# Tuning a nanobody against a glutaredoxin-like domain

The target is a glutaredoxin-like domain (DUF836) from the pseudomallei group.

Target sequence: MSSAARFTLYGRGWCHLCDDMRDALAPVAAEFSAGVDYVDIDADPALVARYDEDVPVLLLDGIEVCRHRFDDARVREALARRAP

Starting nanobody, numbered sequentially along its chain: QVQLQESGGGLVQPGGSLRLSCAASGLTFSIYAFGWFRQAPGKEREFVAMISPSGSRTDYADSVKGRFTISRDNGKNTVYLQMDSLKPEDTAVYYCAAINVRYYPFYSYDDFDSWGQGTQVTVSS

The predicted pose of the binder on its target:
Amino acid sequence: MSSAARFTLYGRGWCHLCDDMRDALAPVAAEFSAGVDYVDIDADPALVARYDEDVPVLLLDGIEVCRHRFDDARVREALARRAP
Amino acid sequence: QVQLQESGGGLVQPGGSLRLSCAASGLTFSIYAFGWFRQAPGKEREFVAMISPSGSRTDYADSVKGRFTISRDNGKNTVYLQMDSLKPEDTAVYYCAAINVRYYPFYSYDDFDSWGQGTQVTVSS
């Protein structure tokens, strides 16, 4: 339980790339029983300062995997390296 | 409880201008996105404009682009819709709407859950 993979997806509303990343991630996260935290950066000025021009940004266990577009190969590689 | 109160509607001739205001209370204004919607008699409510919590991102329906401008004043907890070059087809009840973006990440126009009572705009020759 405490070792389950956890994604964080930084994005925002009215963002086609963010929606695309969310939609692509969901089935992969489900396949690996990974949790996903969806975070809208517009709710937090510190996150806007950090990610404003960069969303969507996808992290696995706090380490960035890809941004802007979902990269299936990198995501699956990162999940594999994490090891059950 | 979130309360939204629109004002500034009225009767105007084609080509004229109006400025709508939406006073918001019962909320933390800085984490809400706002939108304007309108509904003409016998038609479905339609999206007009939206503005992000910081005010840095806006979007508009194609039918109003270049004529309408949404803005917000976080010091006054008020959202505005400046309507220029008004046409008879702009005649409708205009509604202010709001959504908490912290609770509803990745929202779109059909996710707004707080609504005002509406203000009538009539464009008549």

Every structure, gain and loss described here is a computational estimate, not a measurement.

## Trial 1: Y104->M, P105->L, Y109->I

These CDR3 mutations produce looser predicted binding than the starting design, our first reference. In that design, the binder's Y104 grazes target D40, P105 rests on target Y38 and D40, and Y109 lies against target W14. The variant has no reliable pose, so its contacts are unknown. Losing a loop-stiffening proline or an aromatic partner for the tryptophan could each matter.

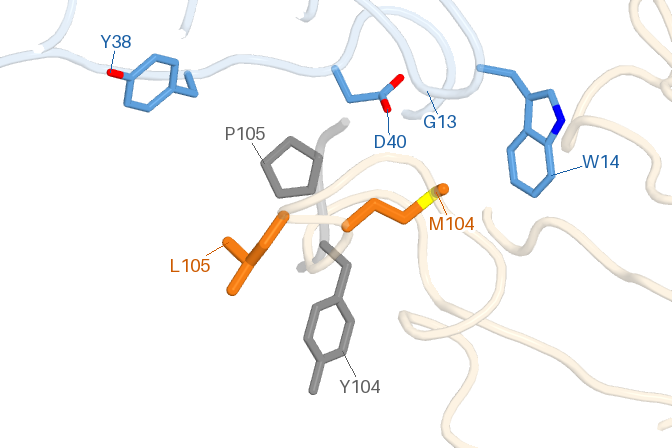
P105->L and Y104->M, overlaid on the reference pose near target G13, W14, Y38 and D40, with old side chains gray, new ones orange and target residues blue. Each close-up shows one of several predicted models, with close polar atoms joined by dashes; the text goes by what most predictions agree on, which may be fewer bonds.

## Trial 2: S108->T

With S108->T in CDR3, the binder is predicted to outperform the reference. Threonine adds a methyl group, yet it only brushes target W14, just as serine does. The contacts don't explain the gain, though a branched side chain might steady the loop. This variant becomes the reference.

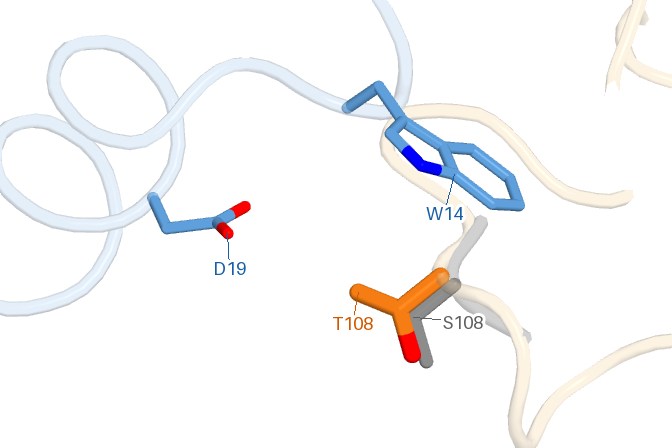
S108->T beside target W14 and D19.

## Trial 3: S52->N, T108->L, Y109->T

The short version for this trio: likely better binding. Leucine at binder position 108 reaches further than threonine, settling against target W14, C15, H16 and D19. The binder also gains backbone hydrogen bonds from P105 to target G13 and from F106 to target R22.

These additions may outweigh the losses: T109 hardly reaches W14, and the binder's P53 and V101 give up packing around target D40, D42 and A43. In CDR2, N52 stays as marginal to target D42 as serine was. All three mutations carry forward.

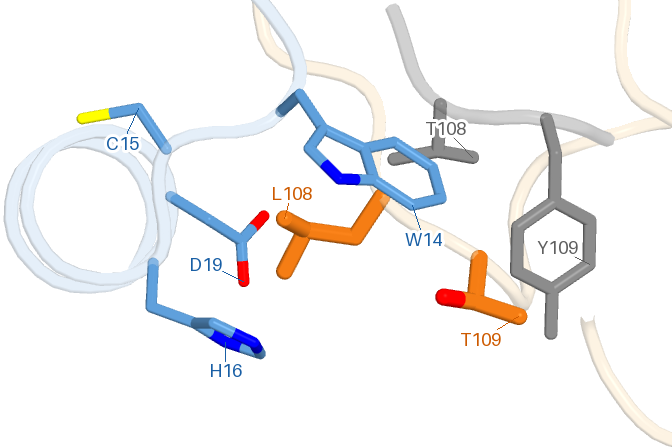
T108->L and Y109->T near target W14, C15, H16 and D19.

## Trial 4: R57->Y, D59->I, T109->Y

This set yields a binder predicted to grip the target much less firmly than the reference. In CDR2, R57 forms a salt bridge with target D42 and hydrogen bonds to the G13 backbone. Tyrosine keeps its packing on target R12 and bonds to the W14 backbone instead, but cannot supply the charge. I59 still touches W14, without aspartate's hydrogen bond.

The binder's Y109 regains W14, and its N52 and P53 engage D42, but both backbone bonds from trial 3 disappear. The lost polar contacts plausibly cost more than these additions return, and the reference stays.

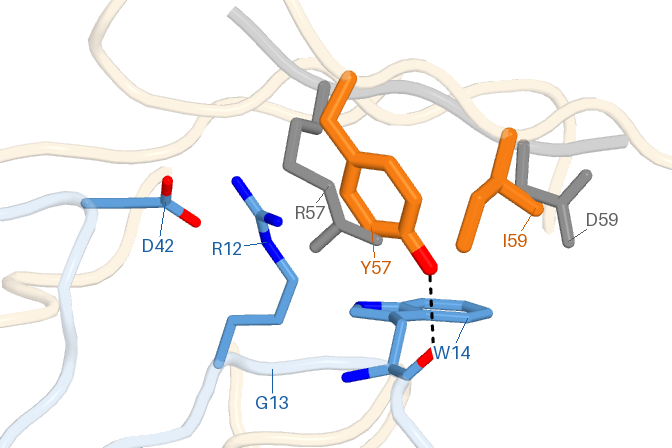
R57->Y and D59->I among target R12, G13, W14 and D42.

## Trial 5: Y107->P, T109->Y

Compared with the reference, these CDR3 mutations produce tighter predicted binding. P107 preserves the old tyrosine's packing on target G13 and W14 and its backbone hydrogen bond with W14, so a large aromatic seems unnecessary here. Proline may also help hold the loop in shape.

Y109 restores packing on W14, which the binder's A33 now touches too, while F47 and D59 lose it. Binder N52 gains a hydrogen bond to target D42, and P53 packs there again. Both mutations are kept, and the return of Y109 suggests it was not the main trouble in trial 4.

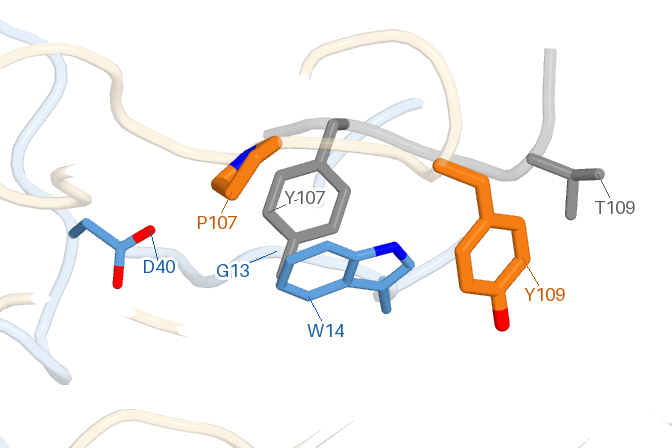
Y107->P and T109->Y near target G13, W14 and D40.

## Trial 6: S54->R, V101->I, F106->Y

With these in place, the binder is expected to underperform the reference badly. No dependable pose emerges. In the reference, binder S54 has no steady contact, V101 sits on target D40, D42 and A43, and F106 nestles among target L9 to R12, R22 and Y38 to D40. Such an enclosed site may have no room for tyrosine's hydroxyl, although the other two mutations also add bulk. None is kept.

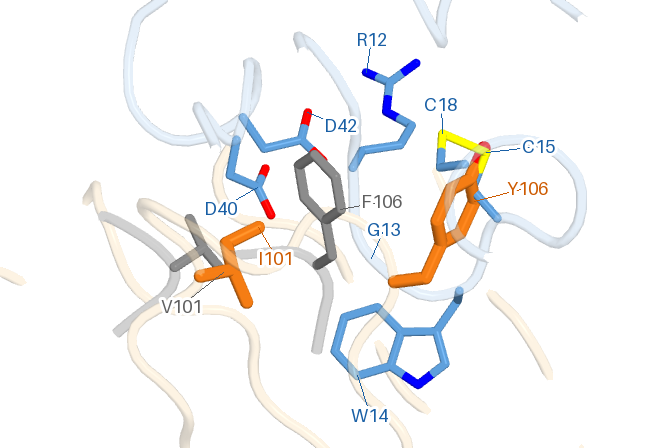
F106->Y and V101->I, overlaid on the reference pose near target R12 to C15, C18, D40 and D42.

## Trial 7: R57->I, P105->D, F106->I

The short version here: likely much worse binding, with no trustworthy pose. Isoleucine at binder position 57 cannot keep the arginine's salt bridge, which in this reference goes to target D52. D105 would bring a negative charge close to target D40, and I106 replaces a broad, flat ring with a smaller branched group. Any of these could be responsible, and the reference stands.

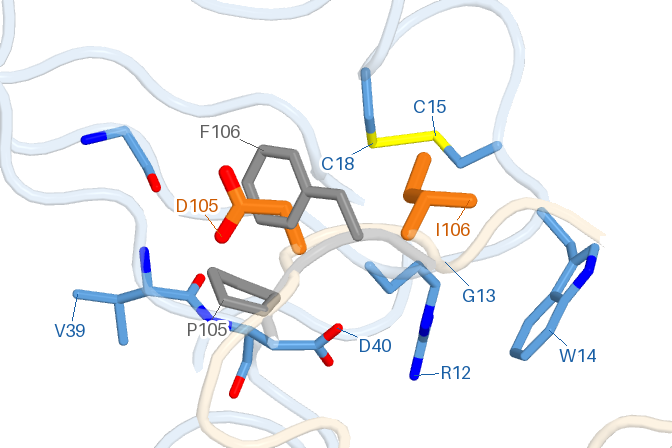
F106->I and P105->D, overlaid on the reference pose near target L9, R12 to C15, C18, V39 and D40.

## Trial 8: F106->K, Y109->L, F112->M

These mutations yield a binder expected to hold the target far more loosely than the reference. It has no convincing pose. Three CDR3 aromatics go at once: Y109 and F112 both pack on target W14, while lysine would put a charge into the F106 site, near target R12 and R22. That suggests these surfaces prefer rings, without showing which matters most. The variant is dropped.

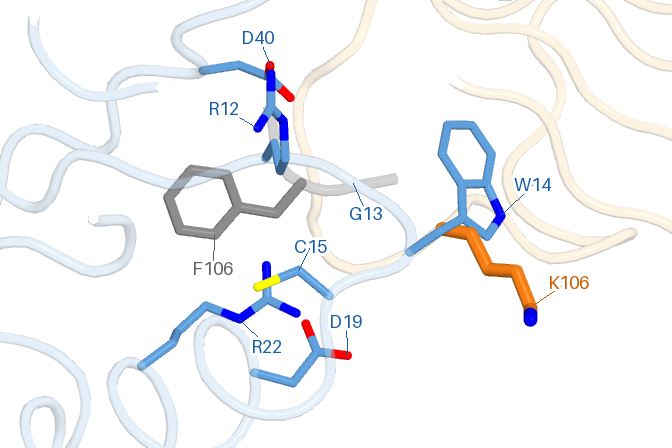
F106->K, overlaid on the reference pose near target R12 to C15, D19, R22 and D40.

## Trial 9: N52->Y

This single CDR2 mutation produces far looser predicted binding than the reference. Asparagine hydrogen bonds to target D42. Tyrosine instead packs on target W14, D40 and D42 and bonds to D40 and the G13 backbone, while binder R57 picks up G13 and D42.

That sounds attractive, but the binder's P53 loses D42, and its V101 loses both D40 and D42. The large ring may be displacing useful neighbors, a reminder that a busier side chain need not make a better interface. N52 stays.

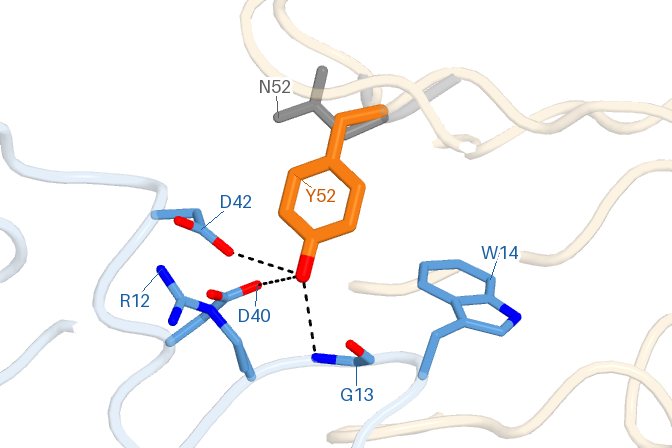
N52->Y, with the earlier binder overlaid on the new pose, near target R12, G13, W14, D40 and D42.

## Trial 10: P53->A, Y103->D, L108->S

With these three in place, the binder is predicted to beat the reference. In CDR2, A53 keeps proline's packing on target D42, and neighboring S54 now touches and hydrogen bonds to that aspartate, perhaps because the loop is freer. Binder I31 gains target A43, while V101 loses D42 and R102 loses its packing on A43.

Binder position 103 has no steady contact before or after, and S108 gives up leucine's contact with target D19, only skimming W14. No one mutation can take the credit, and all three enter the reference.

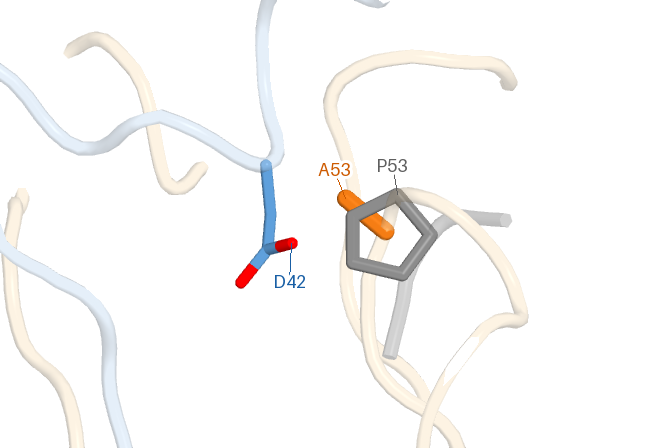
P53->A beside target D42.

## Trial 11: S30->Y, P107->L, S108->T

In short, this combination likely binds much worse, and its pose is unresolved. In the reference, binder S30 in CDR1 just brushes target D42, and S108 just brushes W14, whereas P107 sits on target G13 and W14. Threonine at 108 helped in trial 2, so suspicion falls more on leucine at 107 or the added bulk at 30, though the surroundings have since changed. None carries forward.

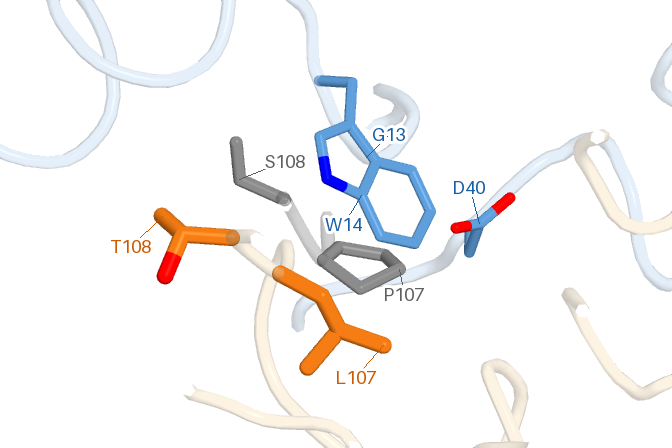
P107->L and S108->T near target G13, W14 and D40.

## Trial 12: N52->S, S54->N, S56->D

These CDR2 mutations yield a much weaker predicted grip than the reference has. No reliable pose is found. Binder N52 and S56 only skirt target R12 and D42, but S54 hydrogen bonds to D42. Asparagine may be too long to repeat that bond, and D56 could repel the target's aspartate. The reference is unchanged.

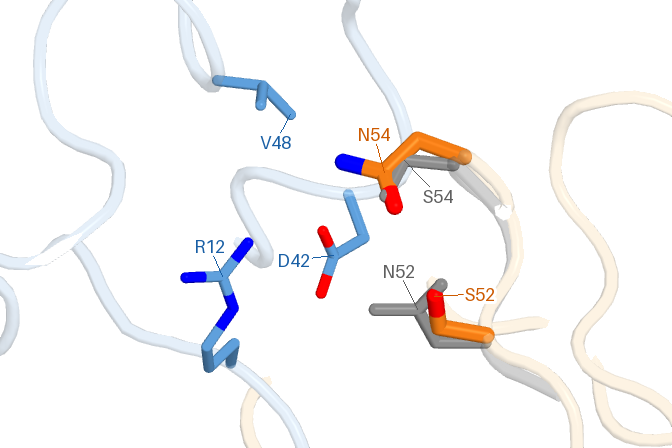
S54->N and N52->S, overlaid on the reference pose near target R12, D42 and V48.

## Trial 13: S30->K, P105->Y, F112->M

Against the reference, this trio produces far looser predicted binding, without a credible pose. Lysine at binder position 30 might seem suited to nearby target D42. However, Y105 replaces the compact proline on target Y38 and D40, and M112 removes a ring from target W14, either of which could overwhelm any benefit. All are discarded.

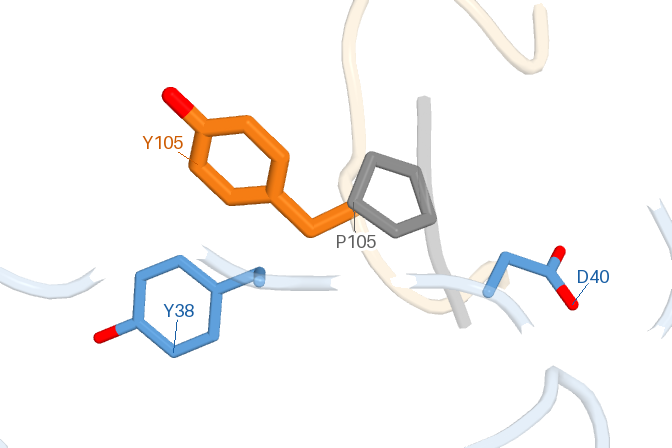
P105->Y beside target Y38 and D40.

## Trial 14: A53->I, P105->A, P107->I

With these mutations, the binder is modelled to fall well short of the reference. Its placement is uncertain. I53 adds bulk where alanine meets target D42, and CDR3 loses both prolines flanking F106, one resting on target Y38 and D40, the other on G13 and W14. A floppier loop may present the phenylalanine less well. The reference holds.

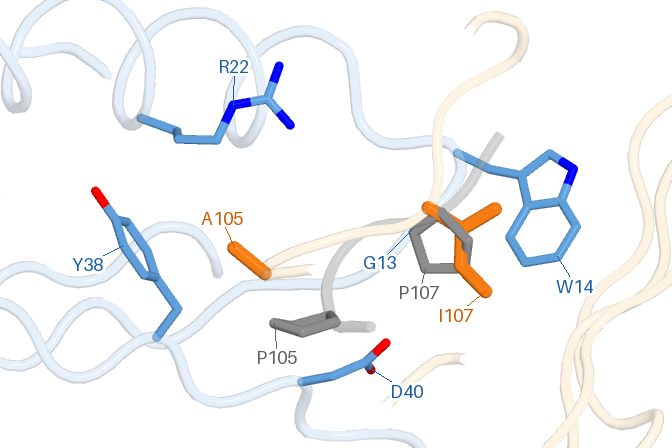
P107->I and P105->A near target G13, W14, R22, Y38 and D40.

## Trial 15: A33->V, S108->D, F112->Y

The short version for this set: likely much worse binding. The binder's V33 and Y112 still pack on target W14, and Y109 even gains a hydrogen bond to it. But D108 places a negative charge near target D19, where serine was neutral. Repulsion is the most visible explanation, though crowding around the tryptophan could contribute. The variant is set aside.

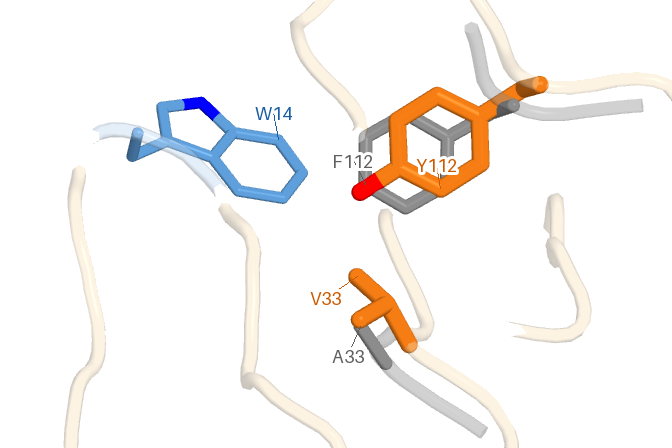
A33->V and F112->Y around target W14.

## Trial 16: S56->D, P105->K

This pair yields a binder predicted to grip far less firmly than the reference. Again no firm pose appears. Lysine at binder position 105 could in principle pair with target D40, but it sacrifices proline's rigidity and its fit against target Y38. D56 replaces a serine at the edge of target R12 and D42 and, as in trial 12, might repel the latter. Neither is kept.

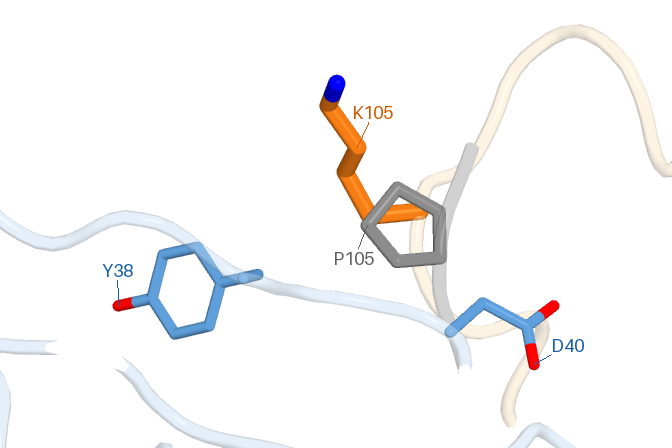
P105->K beside target Y38 and D40.

## What this target wants

The best design comes from trial 10, with a confidently modelled interface and far better predicted binding than the start. Its net mutations are S52->N, P53->A, Y103->D and Y107->P.

Final sequence: QVQLQESGGGLVQPGGSLRLSCAASGLTFSIYAFGWFRQAPGKEREFVAMINASGSRTDYADSVKGRFTISRDNGKNTVYLQMDSLKPEDTAVYYCAAINVRDYPFPSYDDFDSWGQGTQVTVSS

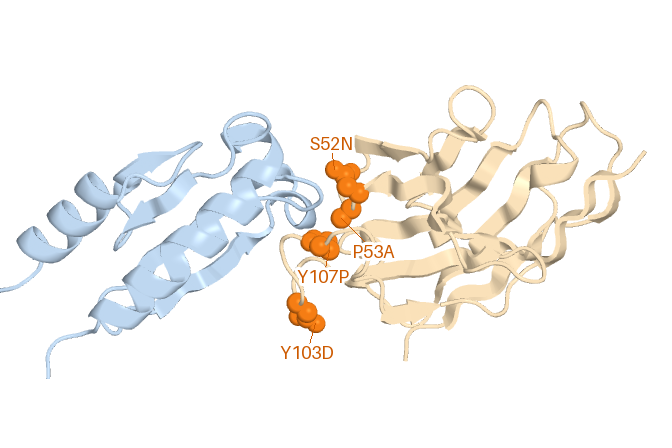
The final complex, with the target pale blue, the binder pale orange and side chains that differ from the start as orange spheres.

The predictions favor a CDR3 built around P105, F106 and P107. The phenylalanine fills a site lined by target L9 to R12, C18, R22 and Y38 to D40, and backbone hydrogen bonds tie the loop to target D40 and W14. Every variant replacing binder P105 or F106 loses its reliable pose, though always alongside other mutations. Position 107 accommodates tyrosine or proline, while variants with leucine or isoleucine fare poorly.

Target W14 is the other anchor, best surrounded by the binder's small A33, nonpolar M50 and aromatic Y109 and F112, although an earlier reference tolerates threonine at 109. Near target D42, the predictions favor compact binder residues: N52, A53 and a hydrogen-bonding S54. Binder R57 rests on target R12 despite their like charges, while I31, V101 and R102 cover target A43.

The clearest thing to avoid is tyrosine at binder position 52. More tentatively, the predictions discourage replacing R57 and adding acidic side chains at binder positions 56, 105 or 108, each close to a target aspartate.